# Side-chain swaps in a minibinder against a PemK-like protein

A phenylalanine on a loop stands out among the prolines and charged residues of this site on the PemK-like protein from Desulfitobacteriaceae. Nothing here is measured in a laboratory: the structures and all effects on binding are a model's predictions.

Target: MHWFSLGDVFYFDVGFDDIPEESKKRPAIIMIQEGEDLFILVSTTSVPPNDPPKYFDQFKIPIFNWRRSGFSKPSWGLGFKLIHVTRQELMGSVKKEDILGKIHITDFDILLSEIEHIHDN

Starting minibinder, 93 residues: MSEEEKARILINFISGAMRAFEKLAGYIESEFDSMSEEERRENLRKLGEFFREIEGKYERDEEYRRNPEIAETFRDIRRKLEELERRGERASR

Backbone model:
Amino acid sequence: MHWFSLGDVFYFDVGFDDIPEESKKRPAIIMIQEGEDLFILVSTTSVPPNDPPKYFDQFKIPIFNWRRSGFSKPSWGLGFKLIHVTRQELMGSVKKEDILGKIHITDFDILLSEIEHIHDN
Amino acid sequence: MSEEEKARILINFISGAMRAFEKLAGYIESEFDSMSEEERRENLRKLGEFFREIEGKYERDEEYRRNPEIAETFRDIRRKLEELERRGERASR
């Protein structure tokens, strides 16, 4: 059993609202923790921004140390949607094999800064 | 989608990328003396790759170049990369 905390990276079942054509598990990152049991996640994608960028591409945040952060391929944080979950929900849905690692501090700071920018505008 | 909305999306996209570049460059700069030569080389390689991605997008769309704030920021990040690359070359002996 894993004790979830800030910066944890794991596969999580994220709804299609983030990317309409995707409905499967993706790596997600715990970006904010409120008390012991409330978390805000950001999901990720390995699909690069389009050229020219489409609407949702403006919210794709590159993860530079993706390998050190537990990702198997270049990835982007999807800063548009903040996913609110409880510890109980994570413990019920995230298995040991879904746990990928901990995000590198540089990537965490970039992600947090961009999330704040996206949601303050 | 209106032309104004398309322009806003483009500007938001490249502005976000350039802010991320600036943070990454800042971390490399602040940790420069504590990094090994191998770490410096790898981090500068990553920063350069990221710059080349931003540069490719910047040069493809005139909307970026028409925006004076975007153009100025682009020149600033190019200058920052060149500065860090020169510093890395001097440290490499």
């Amino acid at each position: 059993m894993h004790w979830f905390s800030l910066g944890d990276v794991f596969y999580f079942d994220v709804g299609f609202d983030d990317i309409p054509e995707e409905s499967k598990k993706r790596p997600a990152i715990i970006m904010i923790q409120e008390g012991e049991d409330l978390f805000i996640l950001v999901s990720t994608t390995s699909v690069p921004p389009n050229d020219p960028p489409k609407y949702f591409d403006q919210f794709k945040i590159p993860i530079f140390n993706w390998r050190r952060s537990g990702f198997s391929k270049p990835s982007w944080g999807l800063g548009f949607k903040l996913i609110h979950v409880t510890r109980q929900e994570l413990m019920g849905s995230v298995k040991k094999e879904d746990i990928l690692g901990k995000i590198h501090i540089t990537d965490f700071d970039i992600l947090l800064s961009e999330i704040e920018h996206i949601h303050d505008n | 989608m209106s032309e104004e909305e398309k322009a806003r999306i483009l500007i938001n996209f490249i502005s976000g990328a350039m802010r991320a570049f600036e943070k990454l460059a800042g971390y490399i700069e602040s940790e420069f003396d504590s990094m090994s030569e191998e770490e410096r080389r790898e981090n500068l390689r990553k920063l350069g790759e990221f710059f080349r991605e931003i540069e490719g997008k910047y040069e493809r769309d005139e909307e970026y170049r028409r925006n004076p704030e975007i153009a100025e920021t682009f020149r600033d990040i190019r200058r920052k990369l060149e500065e860090l690359e020169r510093r890395g070359e001097r440290a490499s002996r």

The binder's helix 1 supplies interface positions from 9 to 27, and helix 2 those from 46 to 60. Every swap is made in the binder, and each candidate is built on and compared with the running best, initially the starting design.

## R to F at position 19, F to L at position 50

What comes of adding one aromatic ring and removing another? The candidate scores far below the start. Binder R19 forms a salt bridge with target E114 and a hydrogen bond with H117, while binder F50 rests on target P62 and F64. The model cannot place the variant reliably, and either swap could be responsible.

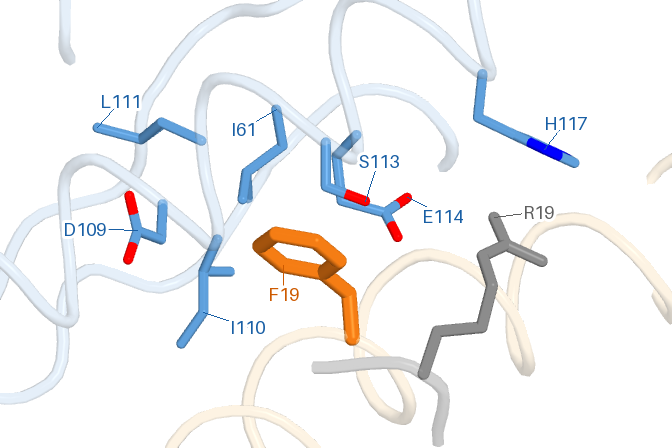
R to F at position 19, overlaid on the earlier pose, with the old side chain gray, the new one orange and target residues, including E114 and H117, blue. The close-ups each come from a single predicted structure, whose polar contacts are dashed; the description keeps to bonds found in a majority of the models.

## I to W at position 9

How does a larger hydrophobic side chain fare here? Predicted binding is greatly improved. Binder I9 touches only target Y55, whereas W9 spans P53, K54 and Y55, so the broad ring plausibly buries more of the loop. Elsewhere, binder K57 gains contact with target P53, and binder R60 stops packing against target D51. W9 is carried forward.

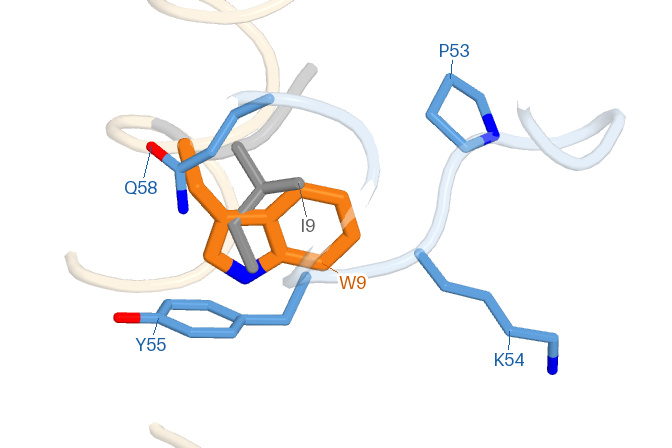
I to W at position 9, beside target P53, K54, Y55 and Q58.

## R to K at position 19

Can one positive residue stand in for another? The candidate ranks far lower. Binder R19 pairs with target E114 and lies against H117, but lysine yields no dependable pose. Charge alone seems insufficient, perhaps because lysine lacks arginine's flat tip with its several hydrogen-bond donors.

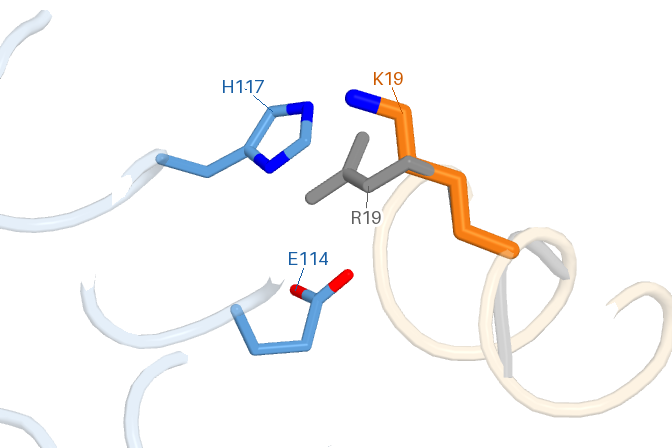
R to K at position 19, overlaid on the earlier pose near target E114 and H117.

## G to N at position 16, K to F at position 46

What follows when glycine gains a side chain and lysine turns aromatic? The modelled interface deteriorates sharply, leaving the pose uncertain. Binder G16 grazes target E114, so asparagine may crowd that spot. Phenylalanine also cannot make binder K46's hydrogen bond to target N65. This candidate does not separate the two effects.

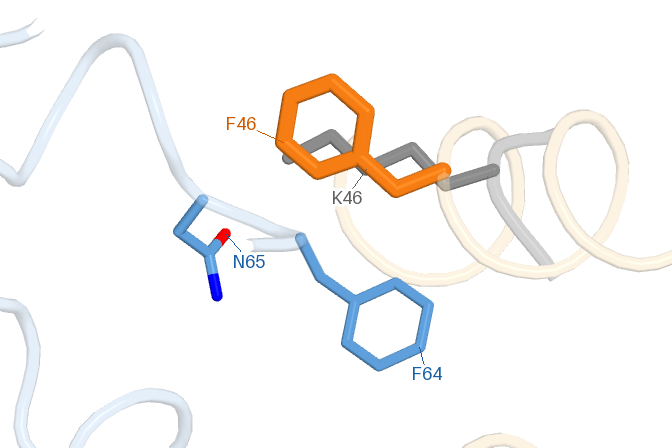
K to F at position 46, beside target F64 and N65.

## K to Y at position 57

What does tyrosine do in this lysine's place? It scores far above the running best. Binder K57 contacts only target P53; Y57 lies against both D51 and P53 and hydrogen-bonds to the target backbone at N50. A ring with a polar tip appears well matched to a loop offering both proline surface and backbone partners. Y57 joins W9 in the running best.

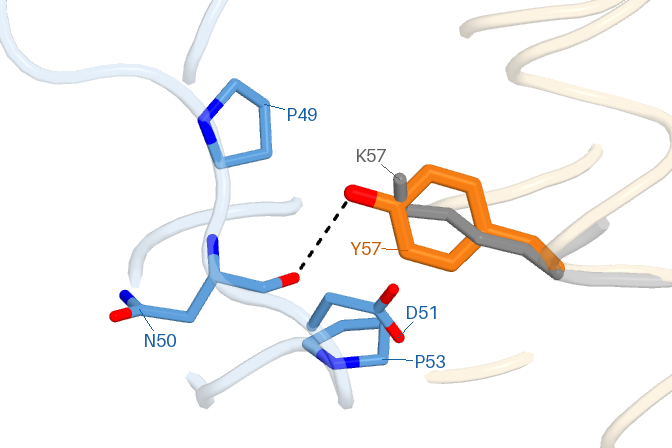
K to Y at position 57, with target P49, N50, D51 and P53.

## L to F at position 10, Y to E at position 57

How do a new ring and a new acid fare together? Predicted binding is much reduced, and no reliable arrangement emerges. Binder L10 and Y57 both touch target P53 beforehand. Glutamate may be repelled by target D51, or phenylalanine may be too bulky, but neither swap is tested alone.

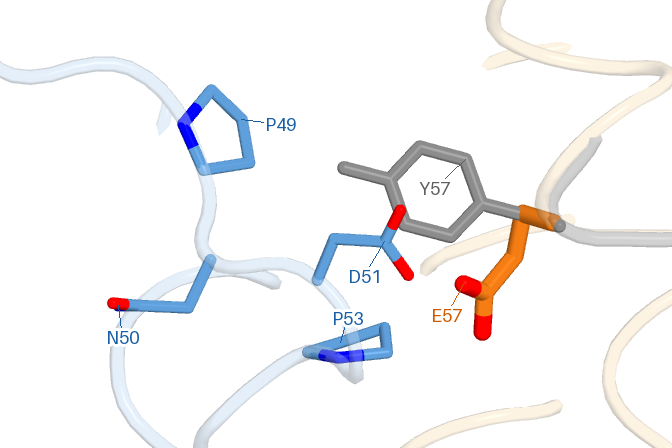
Y to E at position 57, overlaid on the earlier pose near target N50, D51 and P53.

## N to T at position 12, Y to T at position 27

What is the effect of two threonines on helix 1? The candidate ranks much lower, and its placement is unresolved. Binder N12 hydrogen-bonds to target Q58, and binder Y27 leans on target H104 and T106. Short, branched threonine may miss these partners or weaken the helix, at either position or both.

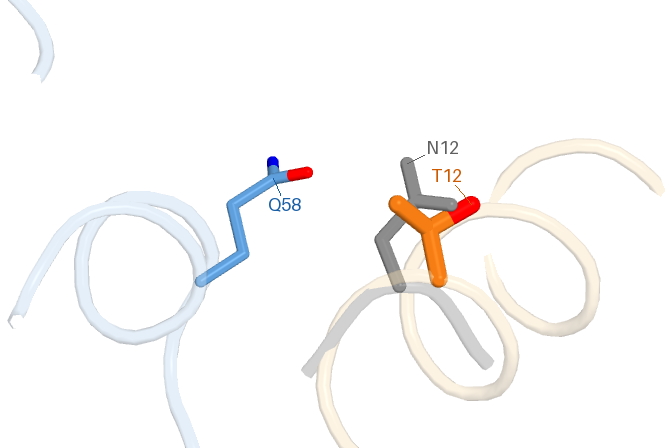
N to T at position 12, overlaid on the earlier pose near target Q58.

## L to M at position 10, F to Y at position 13

Do two conservative swaps matter? They score far below the running best. Binder M10 only brushes target P53, where L10 packs, while binder Y13 retains F13's contacts with target P49, P53, D57 and Q58. Binder A20 loses target P62, and binder R19 adds packing against target E114. Looser packing or an awkwardly buried hydroxyl could contribute, though the contacts hardly explain so large a drop.

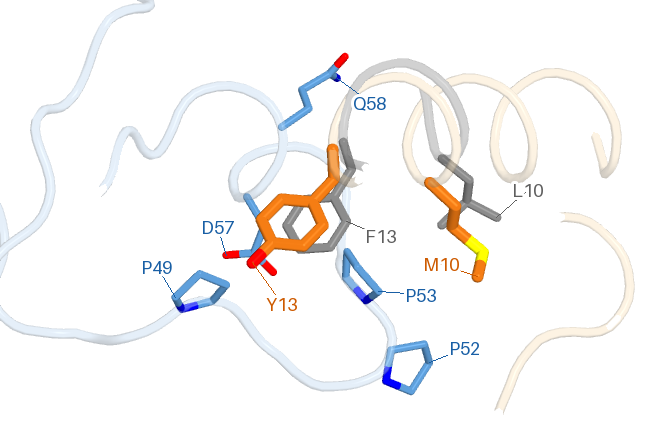
L to M at position 10 and F to Y at position 13, with target P49, P53, D57 and Q58.

## F to H at position 13

How does a different ring serve here? The modelled interface deteriorates severely. Binder F13 nestles among target P49, P53, D57 and Q58, whereas the histidine variant has no trustworthy pose. The smaller, more polar ring probably covers the prolines poorly and costs more to remove from water.

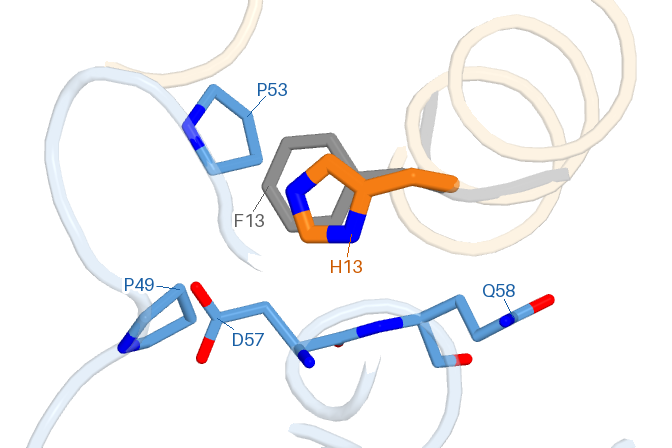
F to H at position 13, overlaid on the earlier pose among target P49, P53, D57 and Q58.

## R to N at position 19

What if a neutral amide replaces the arginine? Predicted binding is strongly reduced, and the model settles on no clear complex. Asparagine cannot form binder R19's salt bridge with target E114 and is probably too short to lie along H117.

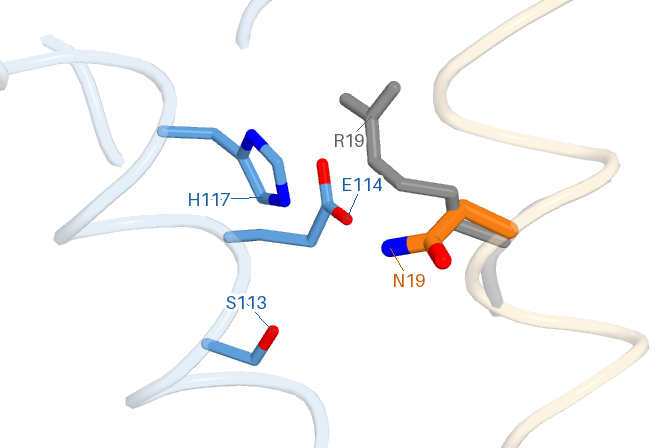
R to N at position 19, overlaid on the earlier pose near target S113, E114 and H117.

## R to S at position 19

Where does a small hydroxyl side chain rank? Far lower than the running best, with the binder's location in doubt. Serine can form hydrogen bonds, but it lacks the charge and reach that appear to link binder R19 to target E114 and H117.

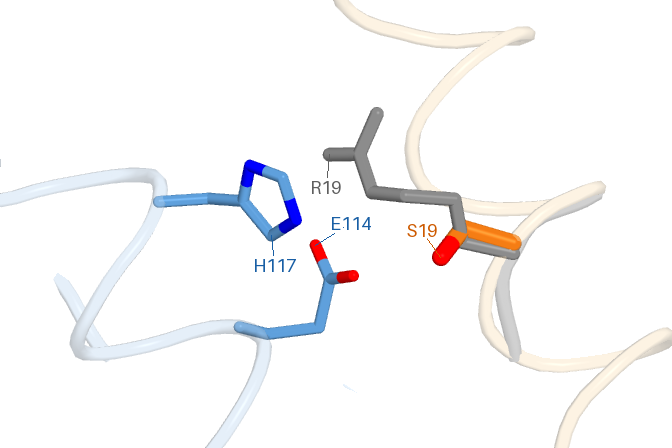
R to S at position 19, overlaid on the earlier pose near target E114 and H117.

## Y to R at position 57

How does arginine compare with this tyrosine? Predicted binding is essentially unchanged. Binder R57 keeps the contact with target D51 and the backbone hydrogen bond at N50, gives up P53 and adds a backbone bond at P49. Binder R19 gains packing on target E114, while binder M1 leaves target Y55. Gains and losses seem to cancel, and Y57 stays.

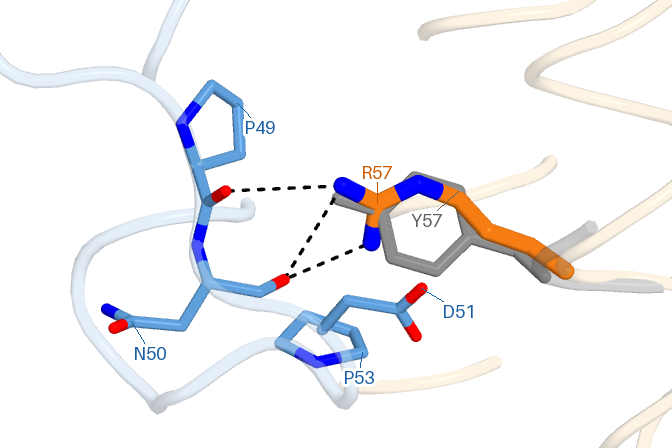
Y to R at position 57, with target P49, N50, D51 and P53.

## F to M at position 50

Can a flexible hydrophobic chain do a ring's job? The candidate scores far below the running best. Binder F50 covers target P62 and F64, but M50 holds no consistent target contact; binder M1 also loses target Y55. This patch seems to need a broad, rigid face as well as hydrophobicity.

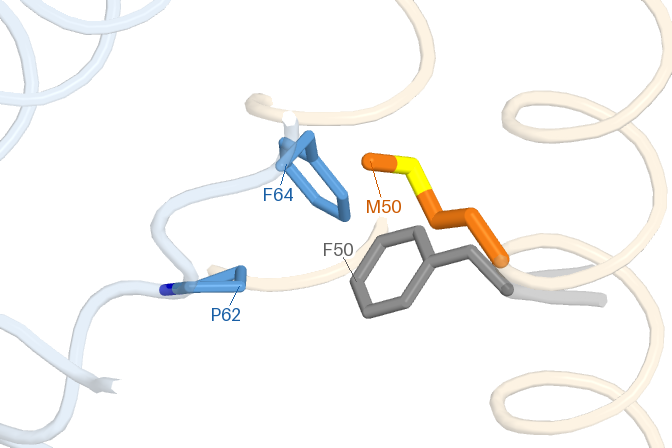
F to M at position 50, beside target P62 and F64.

## W to V at position 9, K to G at position 23

What happens when two side chains shrink? The modelled interface improves, and both swaps enter the running best. Binder V9 keeps target Y55 but gives up P53 and K54. Binder G23 scarcely reaches target I110, whereas K23 contacts I110 and S113. Binder R19 gains packing against target E114, and binder M1 loses target Y55.

These mostly lost contacts do not explain the gain. Removing lysine might let helix 1 settle more comfortably, but neither swap can be credited alone.

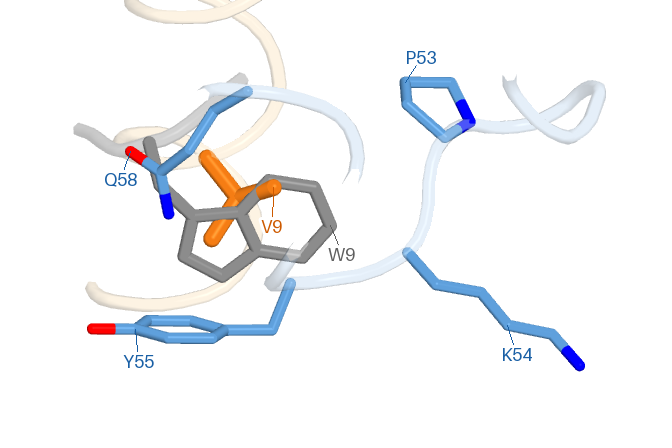
W to V at position 9, beside target P53, K54, Y55 and Q58.

## F to M at position 13, R to K at position 19

Is it enough to preserve hydrophobicity at one position and charge at the other? The candidate ranks far lower and cannot be placed with confidence. It removes both the ring lying against target P49 and P53 and the arginine that engages target E114 and H117. Given its earlier result, lysine could account for the drop, leaving methionine's share unknown.

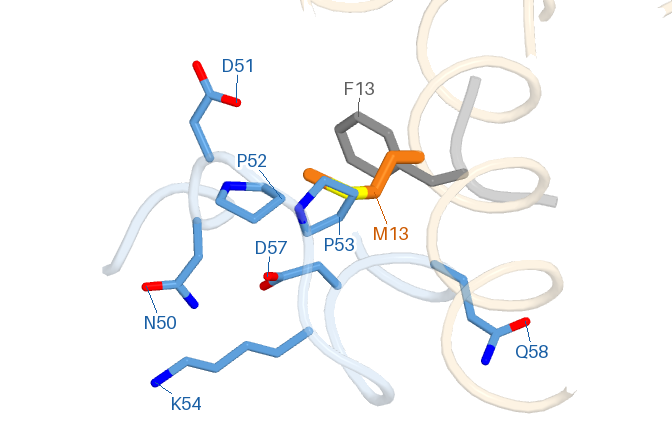
F to M at position 13, overlaid on the earlier pose near target P53, D57 and Q58.

## R to N at position 19, alongside V9 and G23

Does asparagine behave differently in this binder? Predicted binding is again greatly reduced, with no well-defined pose. Here binder R19 packs against target E114 and H117, forming a salt bridge with the first and a hydrogen bond with the second. The design appears still to depend on those links.

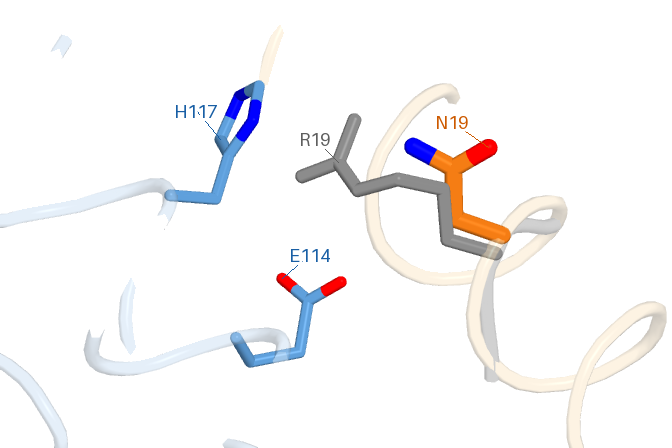
R to N at position 19, overlaid on the earlier pose near target E114 and H117.

## F to Y at position 13

What difference does one hydroxyl make? The modelled interface deteriorates steeply. Binder F13's fit among target P49, P53, D57 and Q58 gives way to an uncertain pose, suggesting that the hydroxyl lacks room or a partner. Tyrosine may therefore also explain the earlier drop alongside binder M10, although the surrounding design differs.

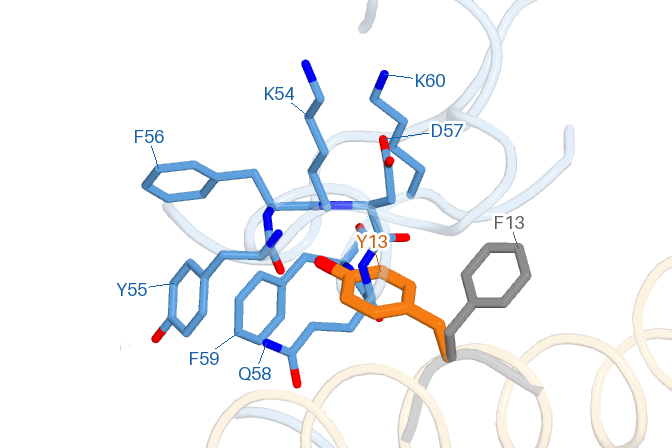
F to Y at position 13, overlaid on the earlier pose near target Y55, D57 and Q58.

## K to T at position 46

How does a short, neutral residue compare with this lysine? The candidate ranks about level with the running best. Binder K46's hydrogen bond to target N65 is exchanged for threonine's contact with target F64. An exposed hydrogen bond competes with water, so modest packing may be worth as much. K46 stays.

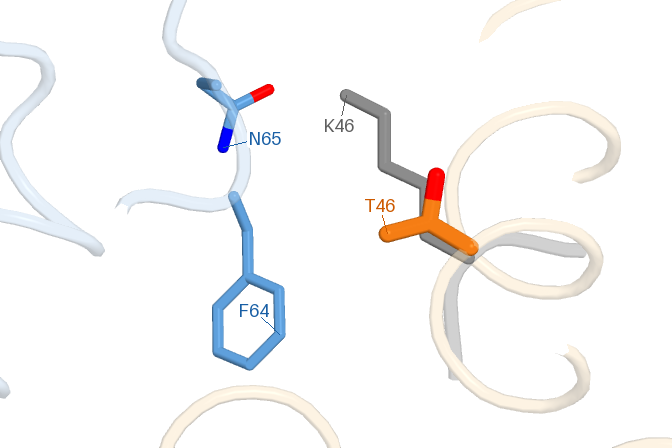
K to T at position 46, beside target F64 and N65.

## What this target wants from a binder

The best design overall carries I to V at position 9, K to G at position 23 and K to Y at position 57. It ranks far higher than the start, and its interface is predicted with confidence.

Final sequence: MSEEEKARVLINFISGAMRAFEGLAGYIESEFDSMSEEERRENLRKLGEFFREIEGYYERDEEYRRNPEIAETFRDIRRKLEELERRGERASR

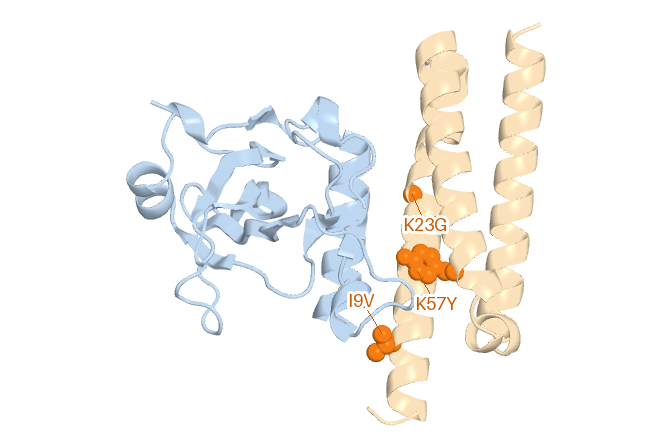
The final complex, with the target pale blue, the binder pale orange and side chains that differ from the start as orange spheres.

The predictions favor three binder anchors: phenylalanine at 13 among target P49, P53, D57 and Q58; arginine at 19 against target E114 and H117; and phenylalanine at 50 over target P62 and F64. At binder position 57, they favor a side chain that both packs against the target loop and hydrogen-bonds to its backbone, which tyrosine and arginine do about equally well.

Other binder positions allow more freedom. Lysine and threonine are comparable at 46. Position 9 meets target Y55 with each hydrophobic residue tried: tryptophan scores far above isoleucine, and valine higher still when paired with glycine at 23. Binder L10, N12, G16 and Y27 change only in double swaps, so their individual importance remains open.

The swaps to avoid, by these predictions, are those at the anchors, however mild they look. Tyrosine or histidine at 13, lysine or a short polar residue at 19, and methionine at 50 each sharply reduce predicted binding, which suggests that this surface selects for side-chain shape as well as charge and hydrophobicity.